Engineer: The target is bacterial UDP-glucose 4-epimerase: MNLAVTGGAGFLGYHICKRLSDKFSKIVIIDIAEINKEEYPGNCTFFKVDVRDRQKLKSVLKEVDFVIHSAAALPLWKKKDIFDTNIEGTKNVLTAAEDNGIKRVIFVSSTAVYGVPEKHPIYEDDPLIGVGPYGESKIIAEKICEEFRQKEMCVPIVRPKTFIGTGRLGVFQELSMRM

The starting nanobody is: QVQLQESGGGLVQAGGSLRLSCAASGGTSSIQSMAWFRQAPGKAREFAAGINWSDGSTDYEDSVKGRFTISRDNAKNTMYLQMNSLKPEDTAVYYCAASRGYLTYWPYWQYAMDYWGKGTQVTVSS

Predicted complex (target, then binder):
């Protein structure tokens, strides 16, 4: 079985690739950032593709059986770029997966859906509903995932805590349960 | 369950005015934003105007800006759309929609709507 990981050059994406390399014959890494191939498992192949590019996504998802969609704009990006990447990018990944007959896409959301200020970390006791461009874009992306679920696609949603170290272990447990 | 009921649609001559209402009921404390969408014959449903419930901030699609005014009455859980200087191209079914999220970027409002009304017809004759 072949896995694709969008955002695979990021911190979470790297650890996804490393921990899951033994579970898959091939891992396709999709990111706009370059990677150091020596740091990645040998069954990883890198494609420099922006999730906003639907045609290239459709091409690189050929012969892929599972997708983990973890690509996202950084919280300090311009608002338009955050929305286009997180919302249109998610729609493009799901559409390209559908076009390739892929039935399972795991969407990596964020606890930022509970509403966080743009520049500080999320804590477990943060209010459930608040607004920042990053969190808003993830809420909307989750609704797009729900629309694709109605189209016979399995789209599990995982909401890791932000980049505080203790939350990272929990995301791998959630990914394992959804696989 | 949140329910949305539009009213105020009808036939109006070009240059005229019309006021749409959307009453929300059932679990309305979860609503953070509301919007009007419209669907002309043979076209996709498109955003027209939106309002956030907490602070009253608004947004408009470019073709209605300056002619349409969205407003709210929190006590009645009702949103209004005042449509002035109506044109034949404003002819559409107008839909009320509501979201549990605070929304800041109008091109993506359509993906965030949790509840939809059944729509009300607006016809602008030349």
């Amino acid at each position: 079985m072949n896995l694709a990981v969008t955002g695979g050059a990021g911190f979470l994406g790297y650890h996804i690739c490393k921990r899951l390399s033994d579970k898959f014959s091939k891992i396709v890494i999709i990111d706009i950032a370059e990677i150091n191939k020596e740091e990645y498992p040998g069954n990883c192949t890198f494609f420099k593709v922006d999730v906003r590019d639907r045609q290239k996504l459709k091409s690189v998802l050929k012969e892929v059986d599972f997708v983990i969609h973890s690509a996202a704009a950084l919280p300090l990006w311009k608002k338009k770029d955050i929305f286009d990447t997180n919302i249109e990018g998610t729609k493009n990944v799901l559409t390209a997966a559908e076009d390739n007959g892929i039935k399972r896409v795991i969407f990596v959301s964020s606890t930022a859906v509970y509403g966080v200020p743009e520049k500080h970390p999320i804590y477990e006791d943060d209010p459930l509903i608040g607004v920042g461009p990053y969190g808003e874009s993830k809420i909307i992306a989750e609704k797009i995932c729900e629309e694709f679920r109605q189209k016979e696609m399995c789209v599990p949603i995982v909401r890791p805590k932000t980049f505080i170290g203790t939350g990272r272990l929990g995301v791998f447990q959630e990914l394992s349960m959804r696989m | 369950q949140v329910q949305l009921q539009e009213s105020g649609g009808g036939l109006v001559q070009a240059g005229g005015s019309l006021r749409l209402s959307c009453a929300a009921s059932g679990g309305t404390s979860s609503i953070q934003s509301m919007a009007w969408f419209r669907q002309a014959p043979g076209k996709a449903r498109e955003f027209a105007a939106g309002i956030n419930w907490s602070d009253g901030s608004t947004d408009y699609e470019d073709s209605v800006k300056g002619r349409f005014t969205i407003s709210r009455d929190n006590a009645k859980n009702t949103m209004y759309l005042q449509m002035n200087s109506l044109k034949p191209e404003d002819t559409a079914v107008y839909y009320c929609a509501a979201s549990r999220g605070y929304l800041t970027y109008w091109p993506y409002w359509q993906y965030a709507m949790d509840y939809w009304g059944k729509g009300t017809q607006v016809t602008v004759s030349s």

Analyst: Every structure and binding outcome here comes from prediction, and nothing is measured.

Engineer: Numbering each chain sequentially, what does Y102L/Y105E in the nanobody's CDR3 do?

Analyst: Y102 grazes target E136, and Y105 rests against target F83. The pair is computed to be unfavorable, and no reliable pose emerges. Trading an aromatic ring for a charge beside F83 may cost packing, but the two changes aren't separated.

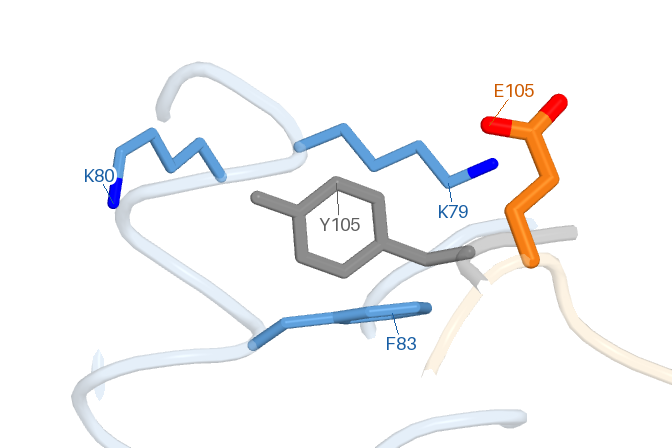
Y105E is shown near target K79, K80 and F83, with the old side chain gray, the new one orange and target residues blue. Throughout, dashed lines are the polar contacts of just the one model drawn; the text follows the consensus of the predictions, so the two can differ.

Engineer: What about Q110L, also in CDR3?

Analyst: Q110 has no consistent contact with the target. The change is computed to be favorable and enters the parent sequence. Leucine makes no steady contact either, but binder Y105 gains packing against target K80, so the effect may be indirect, through the loop's shape.

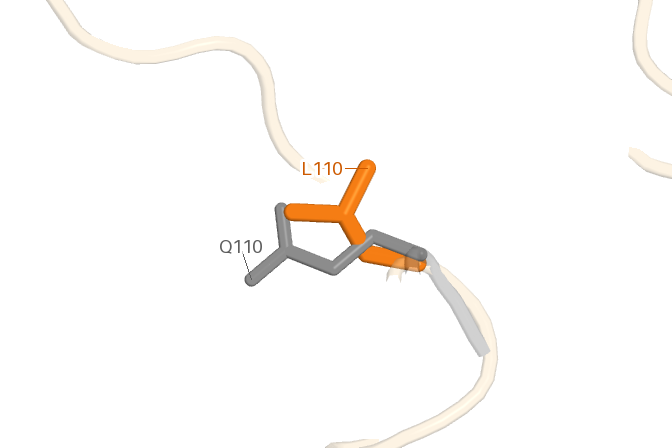
Q110L is shown with no target residue close enough to draw.

Engineer: And S99D, near the start of that loop?

Analyst: S99 also lacks a steady target contact. Aspartate is computed to be strongly unfavorable, leaving no dependable pose. Contacts don't explain this, though the added charge might disturb the loop.

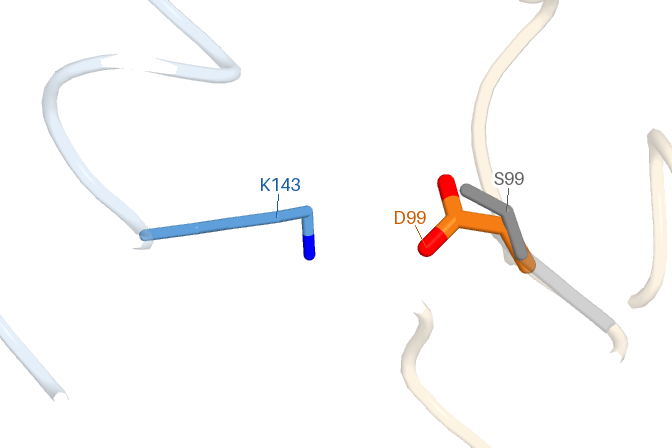
S99D is laid onto the earlier design's pose, near target K143.

Engineer: How does G101M in CDR3 fare?

Analyst: G101 makes no lasting contact with the target. Methionine is computed to be strongly favorable and is carried forward. It packs against target E136, I139, I140 and K143, while binder Y108 gains packing on target D84. The flexible, nonpolar side chain probably covers a helical patch around the isoleucines that glycine leaves bare.

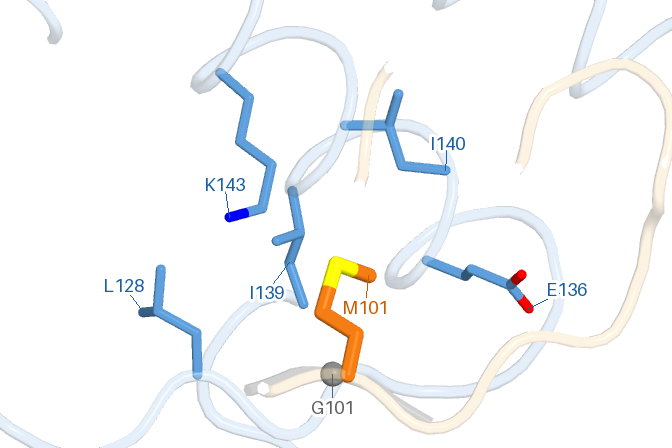
G101M is shown with target L128, E136, I139, I140 and K143.

Engineer: What happens with nearby L103F?

Analyst: L103 lies against target E136. This round is computed to be strongly unfavorable, and the nanobody can't be placed with confidence. The rigid ring may be too bulky here.

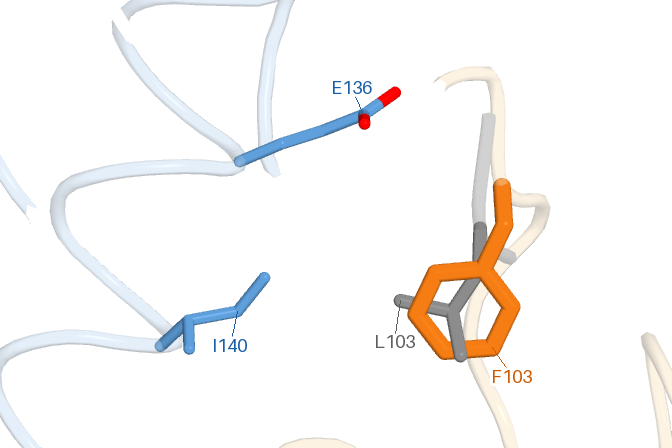
L103F is shown with target E136 and I140.

Engineer: And T104W, one position along?

Analyst: T104 hydrogen-bonds to target K79 and E136, through both backbone and side-chain contacts, and packs against E136. Tryptophan is computed to be highly unfavorable. No trustworthy pose results, plausibly because a large ring can't fit where the small hydroxyl-bearing residue sits.

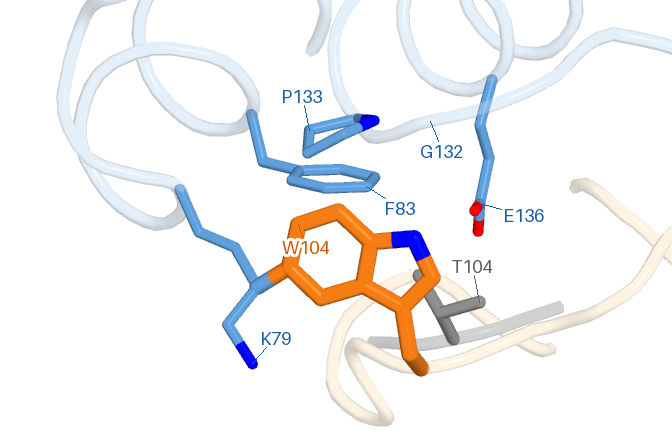
T104W is shown with target K79, F83, G132, P133 and E136.

Engineer: What if both change, as L103P/T104N?

Analyst: Both original residues pack against target E136, and T104 bonds to it and to target K79. Together the changes are computed to be strongly unfavorable, with no reliable pose. Proline could distort the backbone behind those bonds, though this round can't apportion the loss.

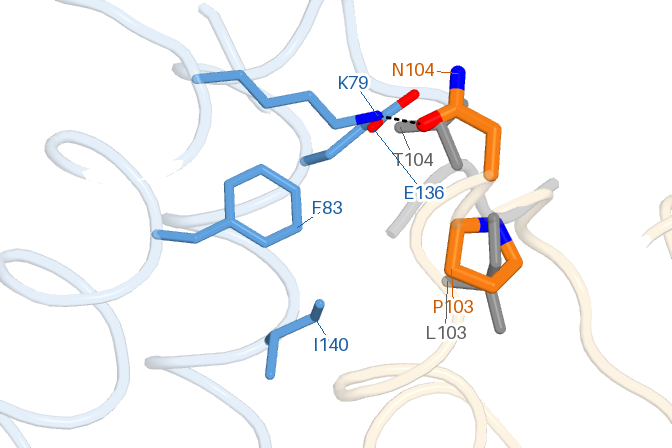
L103P/T104N is shown with target K79, F83, E136 and I140.

Engineer: Further along CDR3, what does Y108P do?

Analyst: Y108 lies across target F83, D84 and I87 and hydrogen-bonds to D84. Proline is computed to be very unfavorable, and the placement becomes uncertain. It removes the ring and hydroxyl and constrains the backbone, any of which could matter.

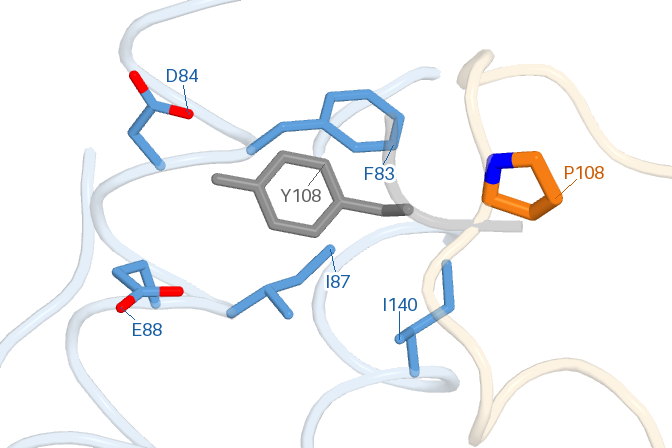
Y108P is laid onto the earlier design's pose, with target F83, D84, I87, E88 and I140.

Engineer: And Y108L/A112L, in the same loop?

Analyst: Y108 has those same contacts, and A112 sits against target I140. The combination is computed to be strongly unfavorable and yields no convincing pose. Leucine can't supply tyrosine's hydrogen bond and may crowd position 112, so either change could be responsible.

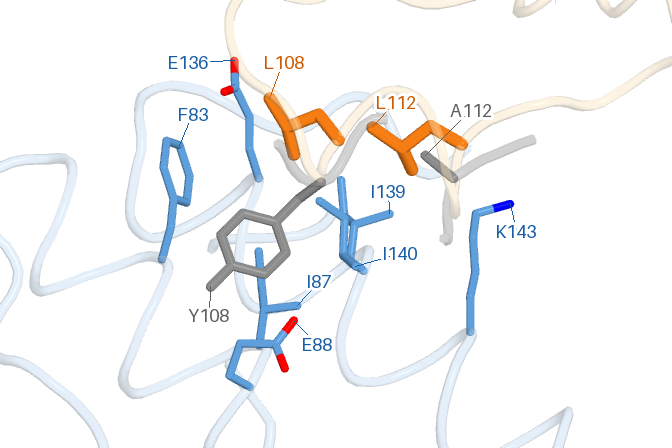
Y108L/A112L is shown with target F83, I87, E88, E136, I139, I140 and K143.

Engineer: How about Y108T/Y111D?

Analyst: Y108 holds the patch around target F83, while CDR3's Y111 packs against target I87, K91, I140 and I144 and hydrogen-bonds to K91. Replacing both is computed to be highly unfavorable, with no settled pose. Short polar side chains probably can't cover these largely nonpolar contacts.

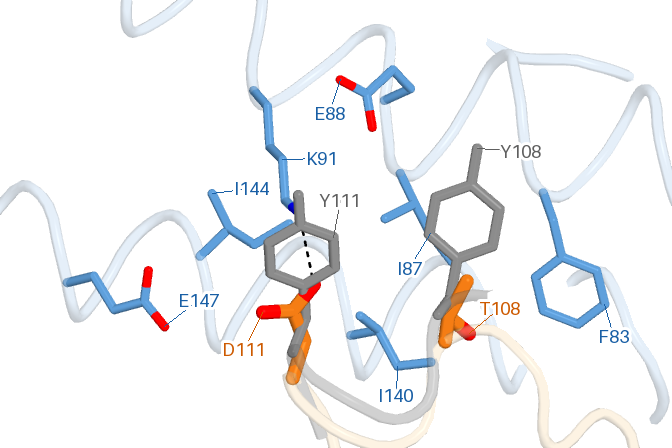
Y108T/Y111D is shown with target F83, I87, E88, K91, I140, I144 and E147.

Engineer: What about S33T/N52R, in CDR1 and CDR2 respectively?

Analyst: Neither original residue touches the target steadily. The pair is computed to be favorable and joins the parent sequence. The new residues make no steady contacts either, and binder Y111 loses packing on target I87 and I140. The contacts don't explain the gain, and neither change can be credited alone.

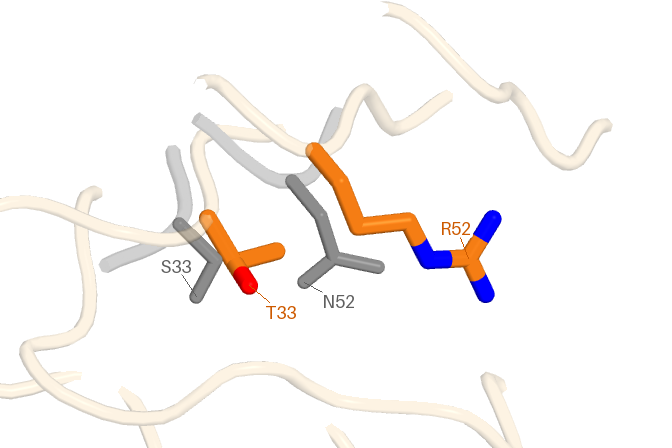
S33T/N52R is shown with no target residue near enough to draw.

Engineer: Back in CDR3, what does T104L do?

Analyst: T104 now has backbone hydrogen bonds with target K79 and E136, plus a side-chain bond and packing with E136. Leucine is computed to be unfavorable. It packs against target F83, G132, P133 and E136, but of the bonds only the backbone one to E136 survives, and binder M101 loses target I140. Extra packing apparently can't replace the polar contacts.

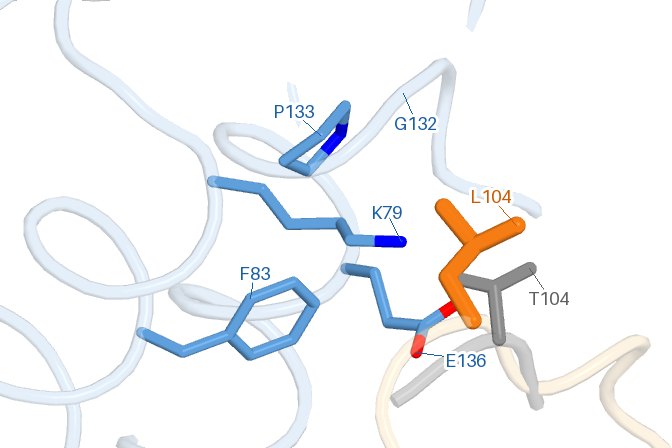
T104L is shown with target K79, F83, G132, P133 and E136.

Engineer: And L103F on the current parent sequence?

Analyst: Here L103 only brushes target E136 and I140. The change is again computed to be strongly unfavorable. Phenylalanine packs against target E136, I139 and I140, while binder M101 loses target I140 and gains target L128. The ring may be pushing methionine off its patch.

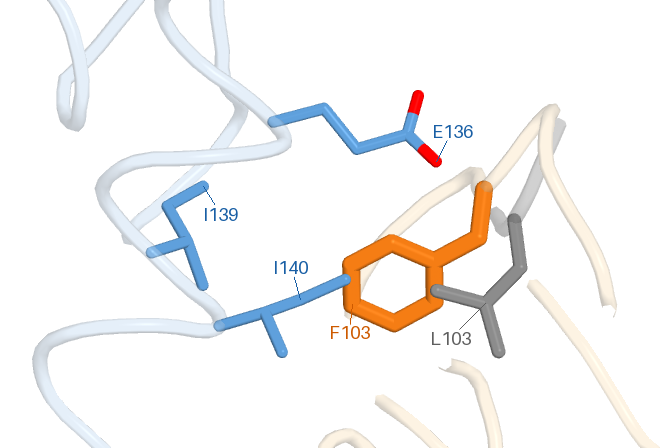
L103F is shown with target E136, I139 and I140.

Engineer: What comes of T104K/Y105F?

Analyst: T104 bonds to target K79 and E136, and Y105 leans on target K79, K80 and F83. This pair is computed to be very unfavorable, without a dependable pose. Lysine may be too long for threonine's site, though the loss of tyrosine's hydroxyl could also contribute.

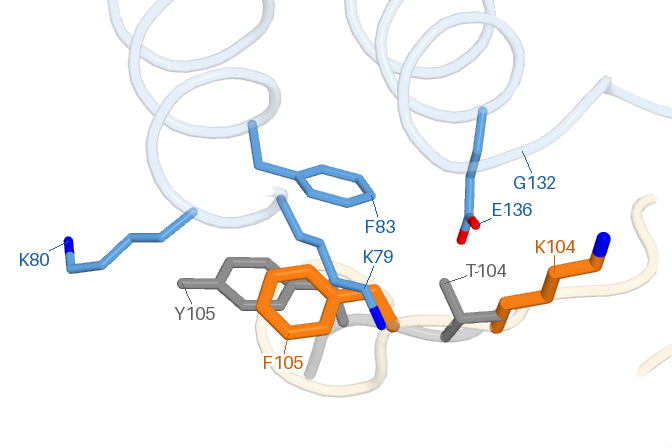
T104K/Y105F is shown with target K79, K80, F83, G132 and E136.

Engineer: And T104N alone?

Analyst: Threonine combines those bonds with packing on target E136. Asparagine is computed to be unfavorable. It keeps the hydrogen bonds but loses that packing, and binder M101 loses target I140. Threonine's compact, branched shape therefore seems to matter along with its polarity.

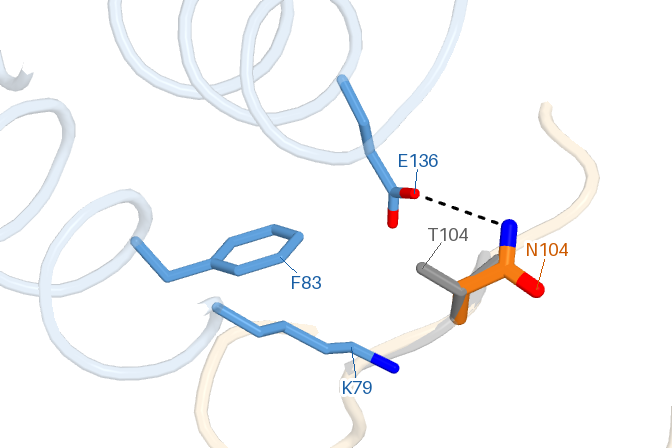
T104N is shown with target K79, F83 and E136.

Engineer: What does Y108H/D114K in CDR3 do?

Analyst: Y108 packs against target F83, D84, I87 and E88 and bonds to D84, while D114 forms a salt bridge with target K143. The round is computed to be strongly unfavorable. Histidine keeps the bond and the packing on F83 and I87, but lysine finds no steady partner. The lost salt bridge and reduced packing may both count.

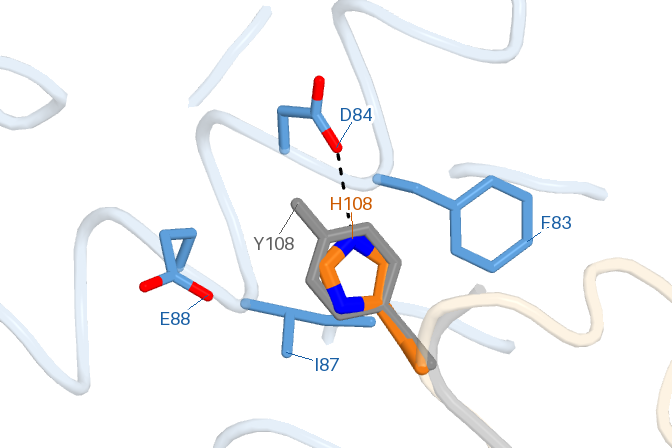
Y108H is shown with target F83, D84, I87 and E88.

Engineer: How about Y105W?

Analyst: Y105 rests on target K79, K80 and F83. Tryptophan is computed to be roughly neutral, so the parent sequence keeps tyrosine. It touches the same residues, suggesting that either ring serves.

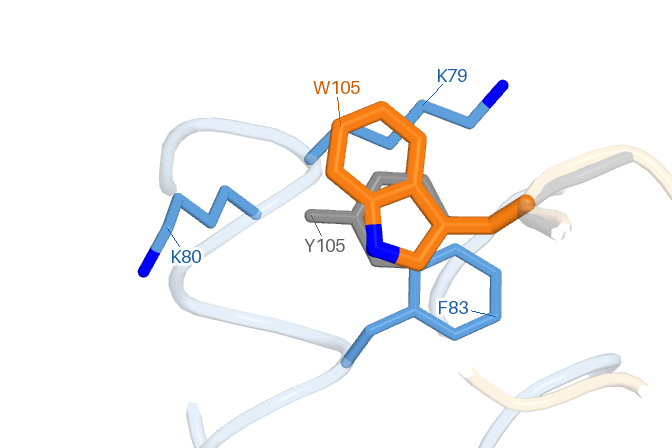
Y105W is shown with target K79, K80 and F83.

Engineer: And A112S?

Analyst: A112 packs against target I140. Serine is computed to be strongly unfavorable. It only skims target I140 and K143. Binder Y111 regains I140, but binder M101 loses it, and binder T104 loses packing on target E136. A hydroxyl probably suits this nonpolar spot poorly and unsettles the loop.

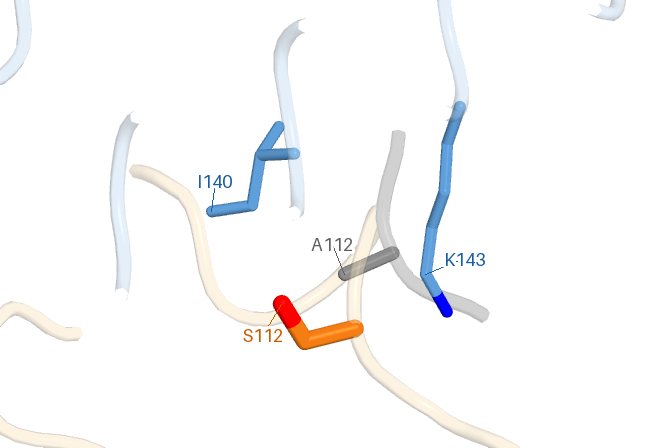
A112S is shown with target I140 and K143.

Engineer: Which design is best overall?

Analyst: The one carrying S33T/N52R/G101M/Q110L is computed to be far more favorable than the start, with a confidently predicted interface: QVQLQESGGGLVQAGGSLRLSCAASGGTSSIQTMAWFRQAPGKAREFAAGIRWSDGSTDYEDSVKGRFTISRDNAKNTMYLQMNSLKPEDTAVYYCAASRMYLTYWPYWLYAMDYWGKGTQVTVSS

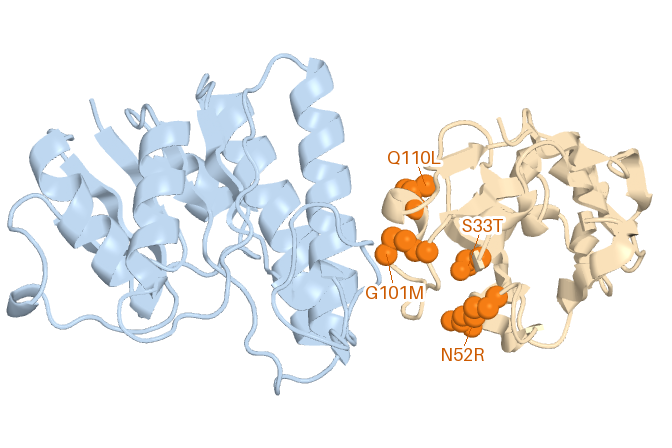
The whole final complex is shown with the target pale blue, the binder pale orange and side chains that differ from the start as orange spheres.

Engineer: What does this target want from a binder?

Analyst: The predictions favor a CDR3 laid across the target's helices. The clearest gain is methionine at binder position 101, against target E136, I139 and I140. At 104 they favor threonine, which bonds to target K79 and E136 and outperforms every replacement tried. Position 105 suits tyrosine or tryptophan over target K79, K80 and F83, and 112 suits a small, nonpolar alanine against target I140.

They also favor keeping binder Y108 on target F83, D84, I87 and E88, binder Y111 on target K91 and I144, and binder D114 paired with target K143, although 111 and 114 change only in combinations. Binder L110 and the T33/R52 pair help without steady target contact.

They disfavor aspartate at 99, phenylalanine at 103, proline at 108 and serine at 112. Added packing is best avoided where it costs the hydrogen bonds at 104 or moves binder M101 off target I140.